# Substitutions in a minibinder against a Roadblock/LAMTOR2 domain protein

The binder covers a surface of helices, strands and loops on a Roadblock/LAMTOR2 domain-containing protein from Actinophytocola. The helices and strands supply aliphatic side chains, a tryptophan and several polar groups, while the surrounding loops are rich in arginine.

Target sequence: MSQPQDSEWPSPLPRRGSAEDGRWGGLPTARRRPSTQQIVEDALHSVSGQEANVSGMLLASTDGLVLAADTDAVHLDTVAAMAAAAASIGSQFTDQANVGEASASLFEGDSGHVAVFPVAPRVLLVVFGRKDTTMGLFNIAARNALFLLQQTINEQWALDTRQ

Starting binder sequence: SEIEDFLKKLQKAVDKGDSDEAIDIMKDFVKKNKGKITKQQSFAILIQVMELLKDADDELYDEIMKVLSNLQ

The two are predicted to dock like this:
């Protein structure tokens, strides 16, 4: 068993376990950049971790489509549709009551809270509260989460697009 | 309303598949508004443009987002 095959091709063969293949060998790998959706979802996760009274967040379109999510809610499409309906009703209510543009809809259940914020003409933020949260504490936490999200995304997006 | 007008124009160009028009609309908006937009407004614009471009090819998406990054 002394017939070496290691001289068939001109290649560096220091050891069989060495993985140096860089002279001409690597195909150019297209660099995969994170999508803007991934940047937003990472920011949602970061902000949820900073707010003890927030259990998750969801960005939805006013058409009821999920845009990005960081939440354990099991029926995201249904929640997004309900948020769109809630925002529509809230807008009509504030218009008919002559109290200006709708800025929030808040829902209190016996096991948690939900806030819907119209953050842009076609975009809604849904914030979920933990079941041990009072409405007052949740309202503060949800508004702080929205503020932190705006700051985080603007900072992360600026870093990702500047060169 | 200037932001609403911009978004309407952008939506229309994207719906027509006119990538050059979409890029020009974005460039014009950024040129007019650079340094005049709050972080809250930038967030709102970013999210709406993301939704607008959800089905756009990656090259158009990347170019639009690059131009938009100059808004601040």
């Amino acid at each position: 068993m002394s017939q070496p095959q290691d001289s068939e091709w001109p290649s560096p063969l220091p050891r069989r376990g060495s993985a140096e293949d860089g002279r001409w060998g690597g195909l150019p790998t297209a660099r995969r950049r994170p999508s803007t959706q991934q940047i937003v979802e990472d920011a949602l996760h970061s902000v949820s971790g900073q707010e003890a009274n927030v259990s998750g967040m969801l960005l939805a379109s006013t058409d009821g489509l999920v845009l990005a999510a960081d939440t354990d809610a099991v029926h995201l499409d249904t929640v997004a549709a309900m948020a769109a309906a809630a925002a529509s009703i809230g807008s009509q209510f504030t218009d008919q009551a002559n109290v200006g543009e709708a800025s929030a809809s808040l829902f209190e259940g016996d096991s948690g809270h939900v806030a819907v914020f119209p953050v842009a003409p076609r975009v809604l933020l849904v914030v979920f509260g933990r079941k041990d949260t009072t409405m007052g504490l949740f309202n503060i936490a949800a508004r702080n989460a929205l503020f932190l999200l705006q700051q985080t995304i603007n900072e992360q997006w600026a870093l990702d697009t500047r060169q | 309303s200037e932001i609403e007008d911009f978004l309407k124009k952008l939506q229309k160009a994207v719906d027509k598949g006119d990538s050059d028009e979409a890029i020009d609309i974005m460039k014009d908006f950024v040129k007019k508004n650079k340094g005049k937009i709050t972080k809250q407004q930038s967030f709102a614009i970013l999210i709406q443009v993301m939704e607008l471009l959800k089905d756009a090819d990656d090259e158009l998406y990347d170019e639009i987002m690059k131009v938009l990054s100059n808004l601040q």

The 72-residue binder initially meets the target through helices 3 and 4. Each round modifies the running best, and its substitutions are carried forward only if the variant ranks higher. All structures and effects on binding described here are computed from predicted complexes, and none is measured.

## Round 1: Met65 to His

When Met65 to His is introduced into helix 4 of the starting design, predicted binding improves. Methionine only grazes target Thr36, Trp157 and Thr161, whereas histidine hydrogen bonds to Trp157 and packs against Trp157, Asp160 and Thr161. A polar ring plausibly suits this partly aromatic, partly polar patch.

The pose shifts, bringing binder Ser42 into a hydrogen bond with target Asn154 and rearranging the packing around target Trp157. His65 is carried forward.

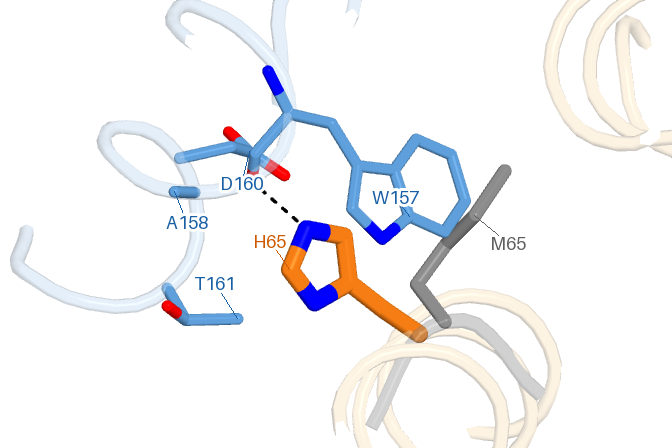
Met65 to His near target Trp157, Asp160 and Thr161, with the old binder laid onto the new pose, the old side chain gray, the new one orange and target residues blue. The close-ups each come from a single predicted structure, whose polar contacts are dashed; a bond that most other predictions lack is treated as absent in the text.

## Round 2: Phe43 to Tyr

Phe43 to Tyr is computed to be strongly unfavorable. From helix 3, phenylalanine nestles among target Val119, Leu149, Gln150 and Ile153, but the tyrosine variant cannot be placed reliably. The added hydroxyl may lack either room or a hydrogen-bonding partner in this largely nonpolar pocket. Phe43 stays.

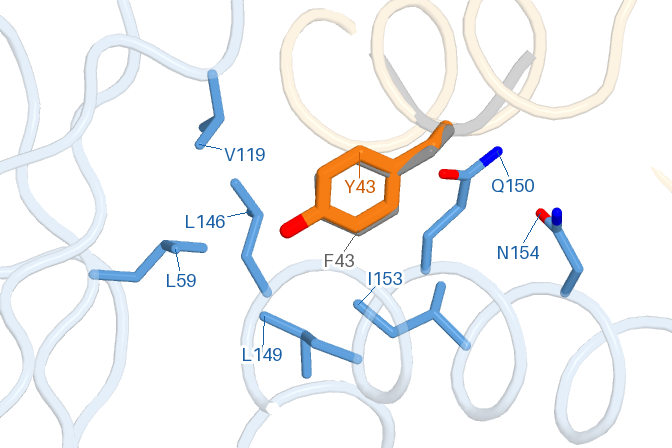
Phe43 to Tyr among target Val119, Leu149, Gln150 and Ile153.

## Round 3: Lys54 to Val

Lys54 to Val improves modelled binding. Neither side chain at this loop position touches the target consistently, so direct contacts do not explain the gain. In the shifted pose, binder Glu51 forms a salt bridge with target Arg122, while binder Met50 and His65 lose packing against target Trp157 and Thr161, respectively. Val54 joins the running best.

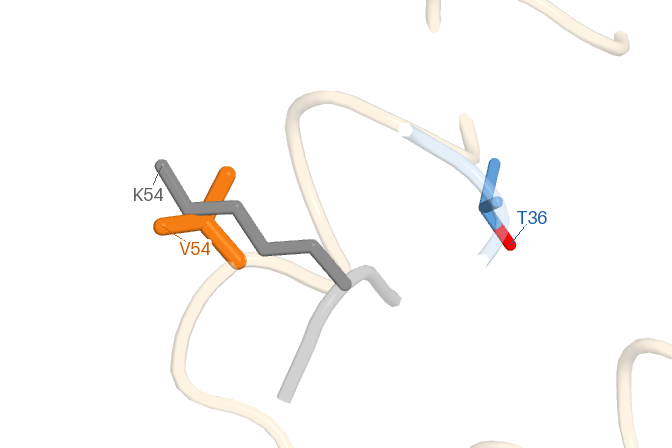
Lys54 to Val, shown with target Thr36.

## Round 4: Gln48 to Ser

In this round, Gln48 to Ser leaves the binder about as sticky toward the target as before, by prediction. The helix 3 glutamine lies against target Arg122 and hydrogen bonds to its backbone, while serine merely brushes target Ala120 and Pro121. The pose adjusts, and new contacts, including a salt bridge from binder Glu51 to target Arg23, may offset the loss. The running best is unchanged.

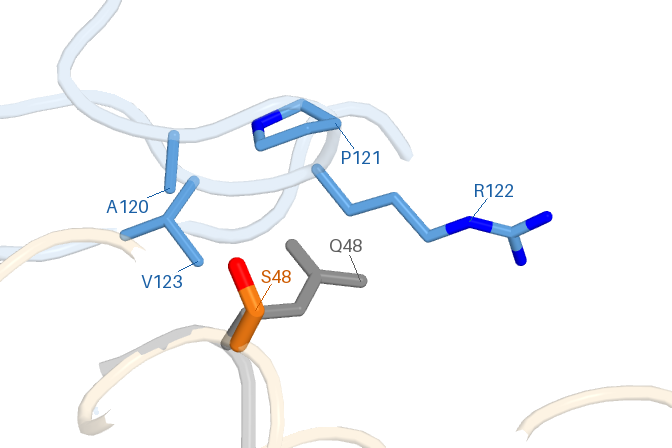
Gln48 to Ser beside target Ala120, Pro121, Arg122 and Val123.

## Round 5: Phe43 to Thr

When Phe43 to Thr enters the running best, predicted binding declines. Threonine retains contact with target Gln150 but no longer reaches Val119, Leu149 or Ile153. The binder shifts, and its Ser42 loses the hydrogen bond to target Asn154. Together with the tyrosine result, this suggests that the pocket needs a side chain that is both large and nonpolar. Phe43 is retained.

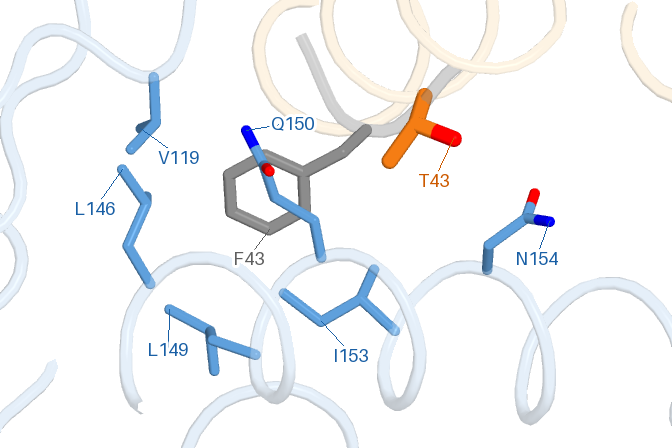
Phe43 to Thr among target Val119, Leu149, Gln150 and Ile153.

## Round 6: Gln48 to Arg

For Gln48 to Arg, the prediction is strongly unfavorable. The glutamine that bonds to the backbone of target Arg122 is gone, and no dependable pose emerges. Since serine is tolerated, losing that bond is unlikely to be the whole cause. A bulky cation beside the target's own arginine is a more plausible problem. The substitution is dropped.

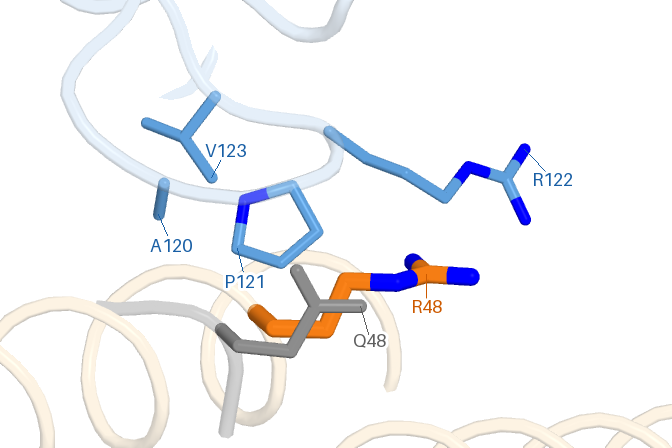
Gln48 to Arg beside target Pro121 and Arg122.

## Round 7: Gln11 to Glu

Gln11 to Glu has essentially no effect on computed binding. On helix 1, a hydrogen bond to target Arg122 becomes a salt bridge, and the pose shifts. The charges are complementary, but the cost of stripping water from them may cancel the attraction. The running best stays as it is.

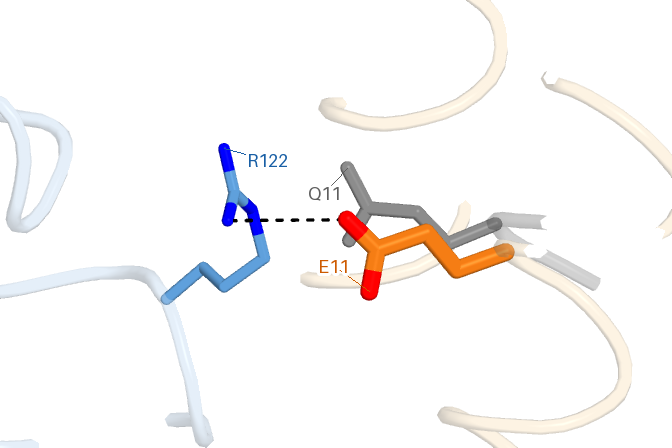
Gln11 to Glu with target Arg122.

## Round 8: Ser69 to Ala

Ser69 to Ala renders the modelled binder neither more nor less adherent. Serine, on helix 4, skims target Thr161, and alanine settles against it. As the pose moves, binder Met50 regains target Trp157 and binder His65 regains target Thr161. Either small side chain apparently serves here, and Ser69 remains.

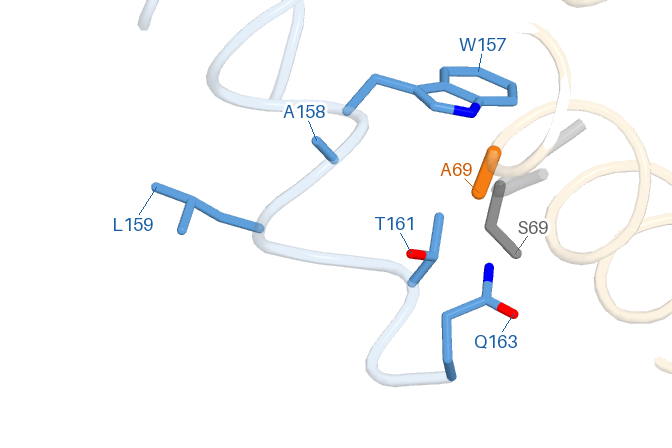
Ser69 to Ala near target Trp157 and Thr161.

## Round 9: Asp55 to Gly

With Asp55 to Gly in the running best, predicted binding holds steady. The loop aspartate makes only glancing contact with target Arg15, and glycine makes no lasting contact in the shifted pose. Despite their opposite charges, the aspartate and arginine seem to contribute little as a pair. Asp55 is kept.

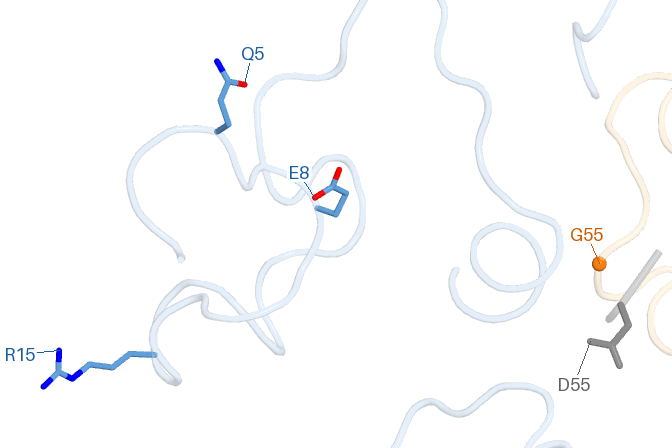
Asp55 to Gly with target Gln5, Glu8 and Arg15.

## Round 10: Leu71 to Tyr

Leu71 to Tyr is computed to be unfavorable. Leucine, at the end of helix 4, has no persistent partner on the target, whereas tyrosine rests against target Leu159. The contacts do not explain the decline, and an added contact evidently need not improve a design. Leu71 stays.

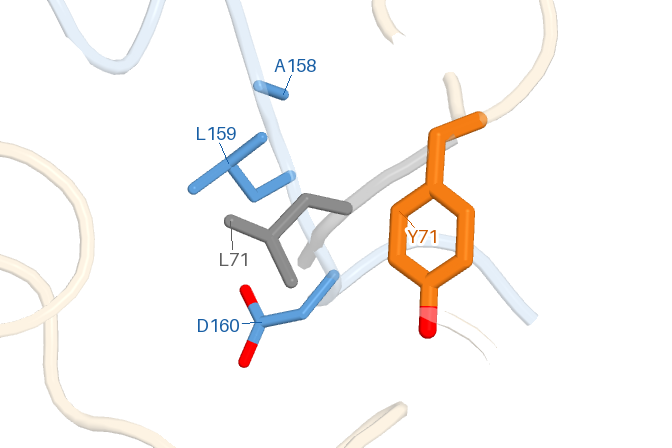
Leu71 to Tyr near target Ala158, Leu159 and Asp160, with the old binder laid onto the new pose.

## Round 11: Met50 to Lys

Met50 to Lys greatly weakens predicted binding. Methionine extends from helix 3 onto target Thr36 and Val40, while with lysine the binder's placement becomes uncertain. Both side chains are long and flexible, so the likely difficulty is burying a charge against a mostly nonpolar patch. Met50 is retained.

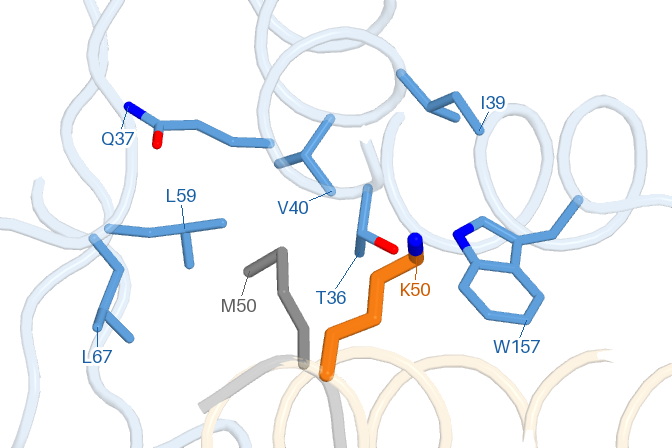
Met50 to Lys near target Thr36, Val40 and Leu67, with the variant laid onto the earlier pose.

## Round 12: Tyr61 to Glu

In this round, Tyr61 to Glu is predicted to make the binder stickier. On helix 4, tyrosine packs against target Thr36 and hydrogen bonds to it. Glutamate bonds to both the side chain and the backbone of that threonine, probably because a carboxylate can accept hydrogen bonds from a hydroxyl and an amide together.

The accompanying shift brings binder Ile47 onto target Val40 and binder His65 onto target Arg33. Glu61 is carried forward.

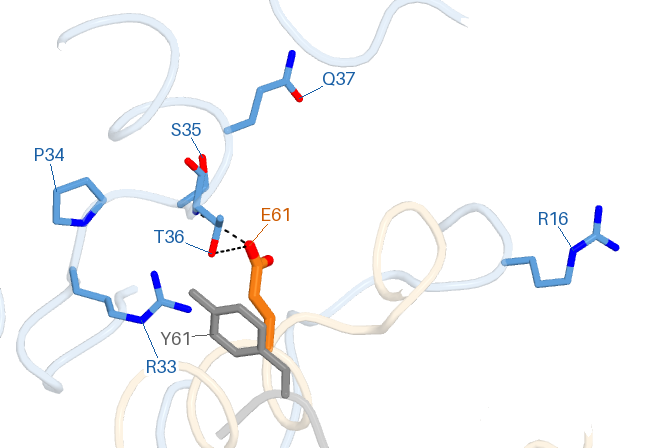
Tyr61 to Glu near target Arg33, Ser35, Thr36 and Gln37.

## Round 13: Lys8 to Asn

When Lys8 to Asn is introduced, computed binding declines. Neither residue at this helix 1 position engages the target steadily. Elsewhere, binder Glu51 loses packing against target Val123, and binder Gln72 loses a hydrogen bond to target Asn154. Asparagine's lower helix propensity could act indirectly, though this is conjecture. Lys8 remains.

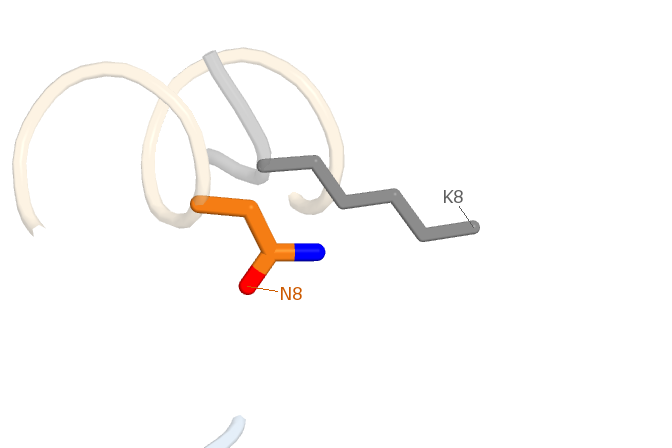
Lys8 to Asn, with no target residue close enough to be drawn.

## Round 14: Gln40 to Lys

For Gln40 to Lys, the prediction is favorable. Both side chains lie against target Gln150 from helix 3, so the contacts leave the improvement unexplained. Lys40 enters the running best.

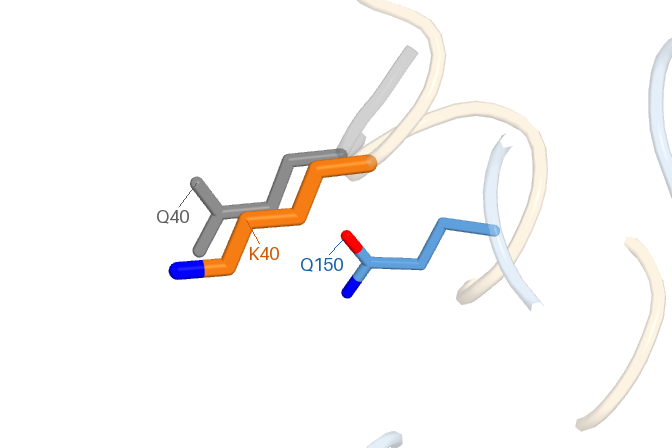
Gln40 to Lys beside target Gln150.

## Round 15: Glu61 to Tyr

Glu61 to Tyr, which restores the starting residue, weakens modelled binding. Tyrosine keeps a hydrogen bond to target Thr36 and packs against Thr36 and Arg33. However, the pose shifts, separating binder Met50 from target Leu67 and binder His65 from target Arg33. A close approach of like charges, binder Glu51 and target Asp63, also disappears, but this apparently does not compensate. Glu61 stays.

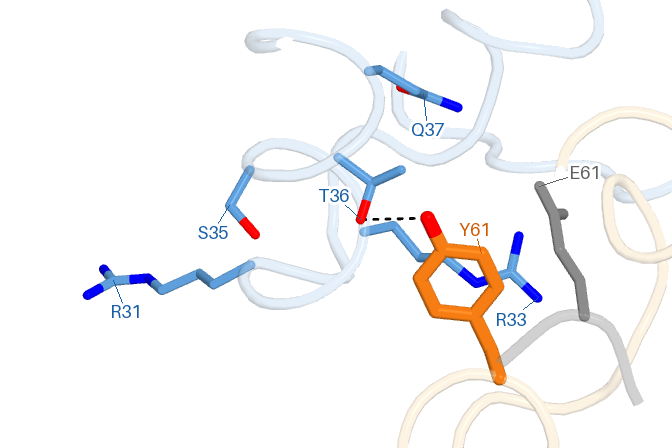
Glu61 to Tyr near target Arg31, Arg33 and Thr36.

## Round 16: Gln11 to Glu, Gln48 to Ser and Lys66 to Asp

Together, Gln11 to Glu, Gln48 to Ser and Lys66 to Asp give the binder a firmer predicted grip. Glu11 replaces a hydrogen bond to target Arg122 with a salt bridge. Ser48 gives up glutamine's bond to the backbone of that arginine and only lightly touches its neighbors. On helix 4, Asp66 forms a salt bridge with target Arg33, where lysine had no stable contact. Binder Ile47 also gains packing against target Val119 and Ala120, and binder Leu52 against target Arg122, while binder His65 loses a hydrogen bond to target Asp160.

The first two substitutions are individually neutral in an earlier running best, but Asp66 is not tested alone, so the gain belongs to the combination. All three are carried forward.

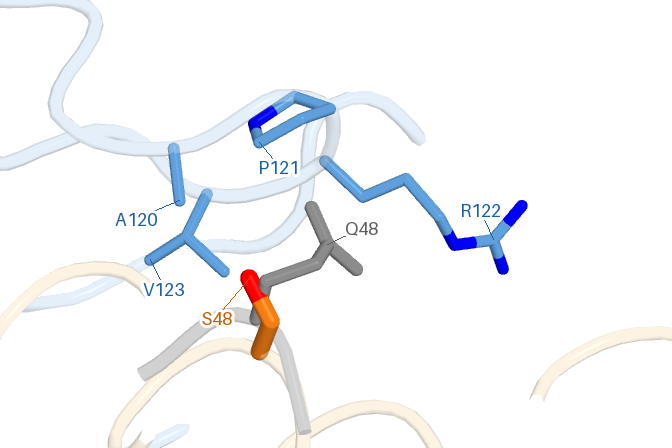
Gln48 to Ser with target Ala120, Pro121, Arg122 and Val123.

## Round 17: Glu61 to Tyr

When Glu61 to Tyr is introduced into this running best, predicted binding declines sharply. Tyrosine touches and hydrogen bonds to target Thr36 but lacks glutamate's bond to its backbone. The pose shifts, and binder Ile47 loses target Val119 and Ala120, while binder Glu51 stops packing against target Arg122. As in the earlier comparisons, glutamate appears to support a pose in which helix 3 packs better. Glu61 is retained.

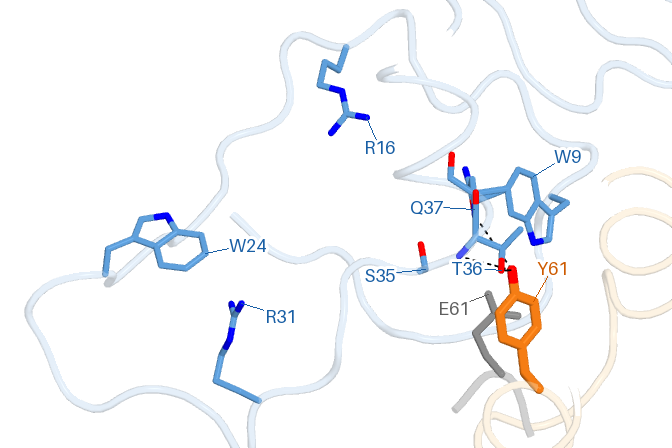
Glu61 to Tyr near target Trp24, Arg31, Ser35 and Thr36.

## The final design and what the target favors

The overall best is the round 16 design, predicted to bind far better than the starting design and modelled with a confident interface. It carries Gln11 to Glu, Gln40 to Lys, Gln48 to Ser, Lys54 to Val, Tyr61 to Glu, Met65 to His and Lys66 to Asp.

Final binder sequence: SEIEDFLKKLEKAVDKGDSDEAIDIMKDFVKKNKGKITKKQSFAILISVMELLVDADDELEDEIHDVLSNLQ

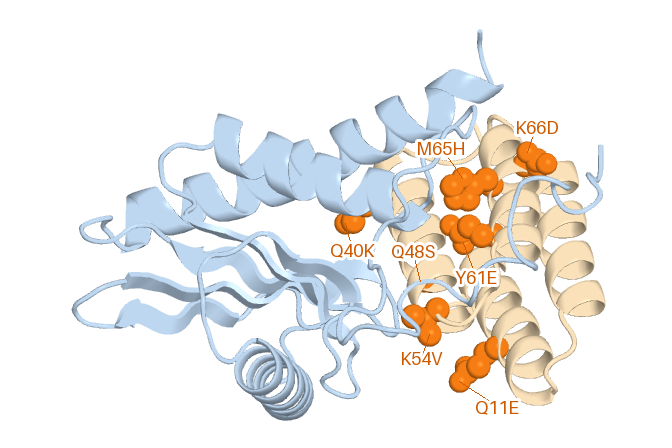
The final complex, with the target pale blue, the binder pale orange and side chains that differ from the start as orange spheres.

The predictions favor a nonpolar center on binder helix 3. Its Phe43 fills the pocket formed by target Val119, Leu149, Gln150 and Ile153, its Ile47 covers target Val119, Ala120 and Val123, and its Met50 meets target Trp24, Thr36, Val40 and Leu67. Binder Leu46 and Leu68 pack against target Trp157, where histidine is preferred to methionine at binder position 65.

Around this center, the favored design is polar and largely acidic. Binder Glu61 bonds to target Thr36, and binder Lys39 and Ser42 bond to target Asn154. Binder Glu11 and Glu51 pair with target Arg122, binder Asp58 and Asp62 with target Arg31, and binder Asp66 with target Arg33, although an added salt bridge does not guarantee a gain. Binder Lys40 and Val54 are also favored, for reasons that remain unclear.

On the binder, the predictions disfavor a hydroxyl-bearing ring or a small polar residue at position 43, positive charge at 48 or 50, and tyrosine at 61. They also disfavor asparagine at 8 and tyrosine at 71, so even positions without steady target contact cannot be assumed free to change.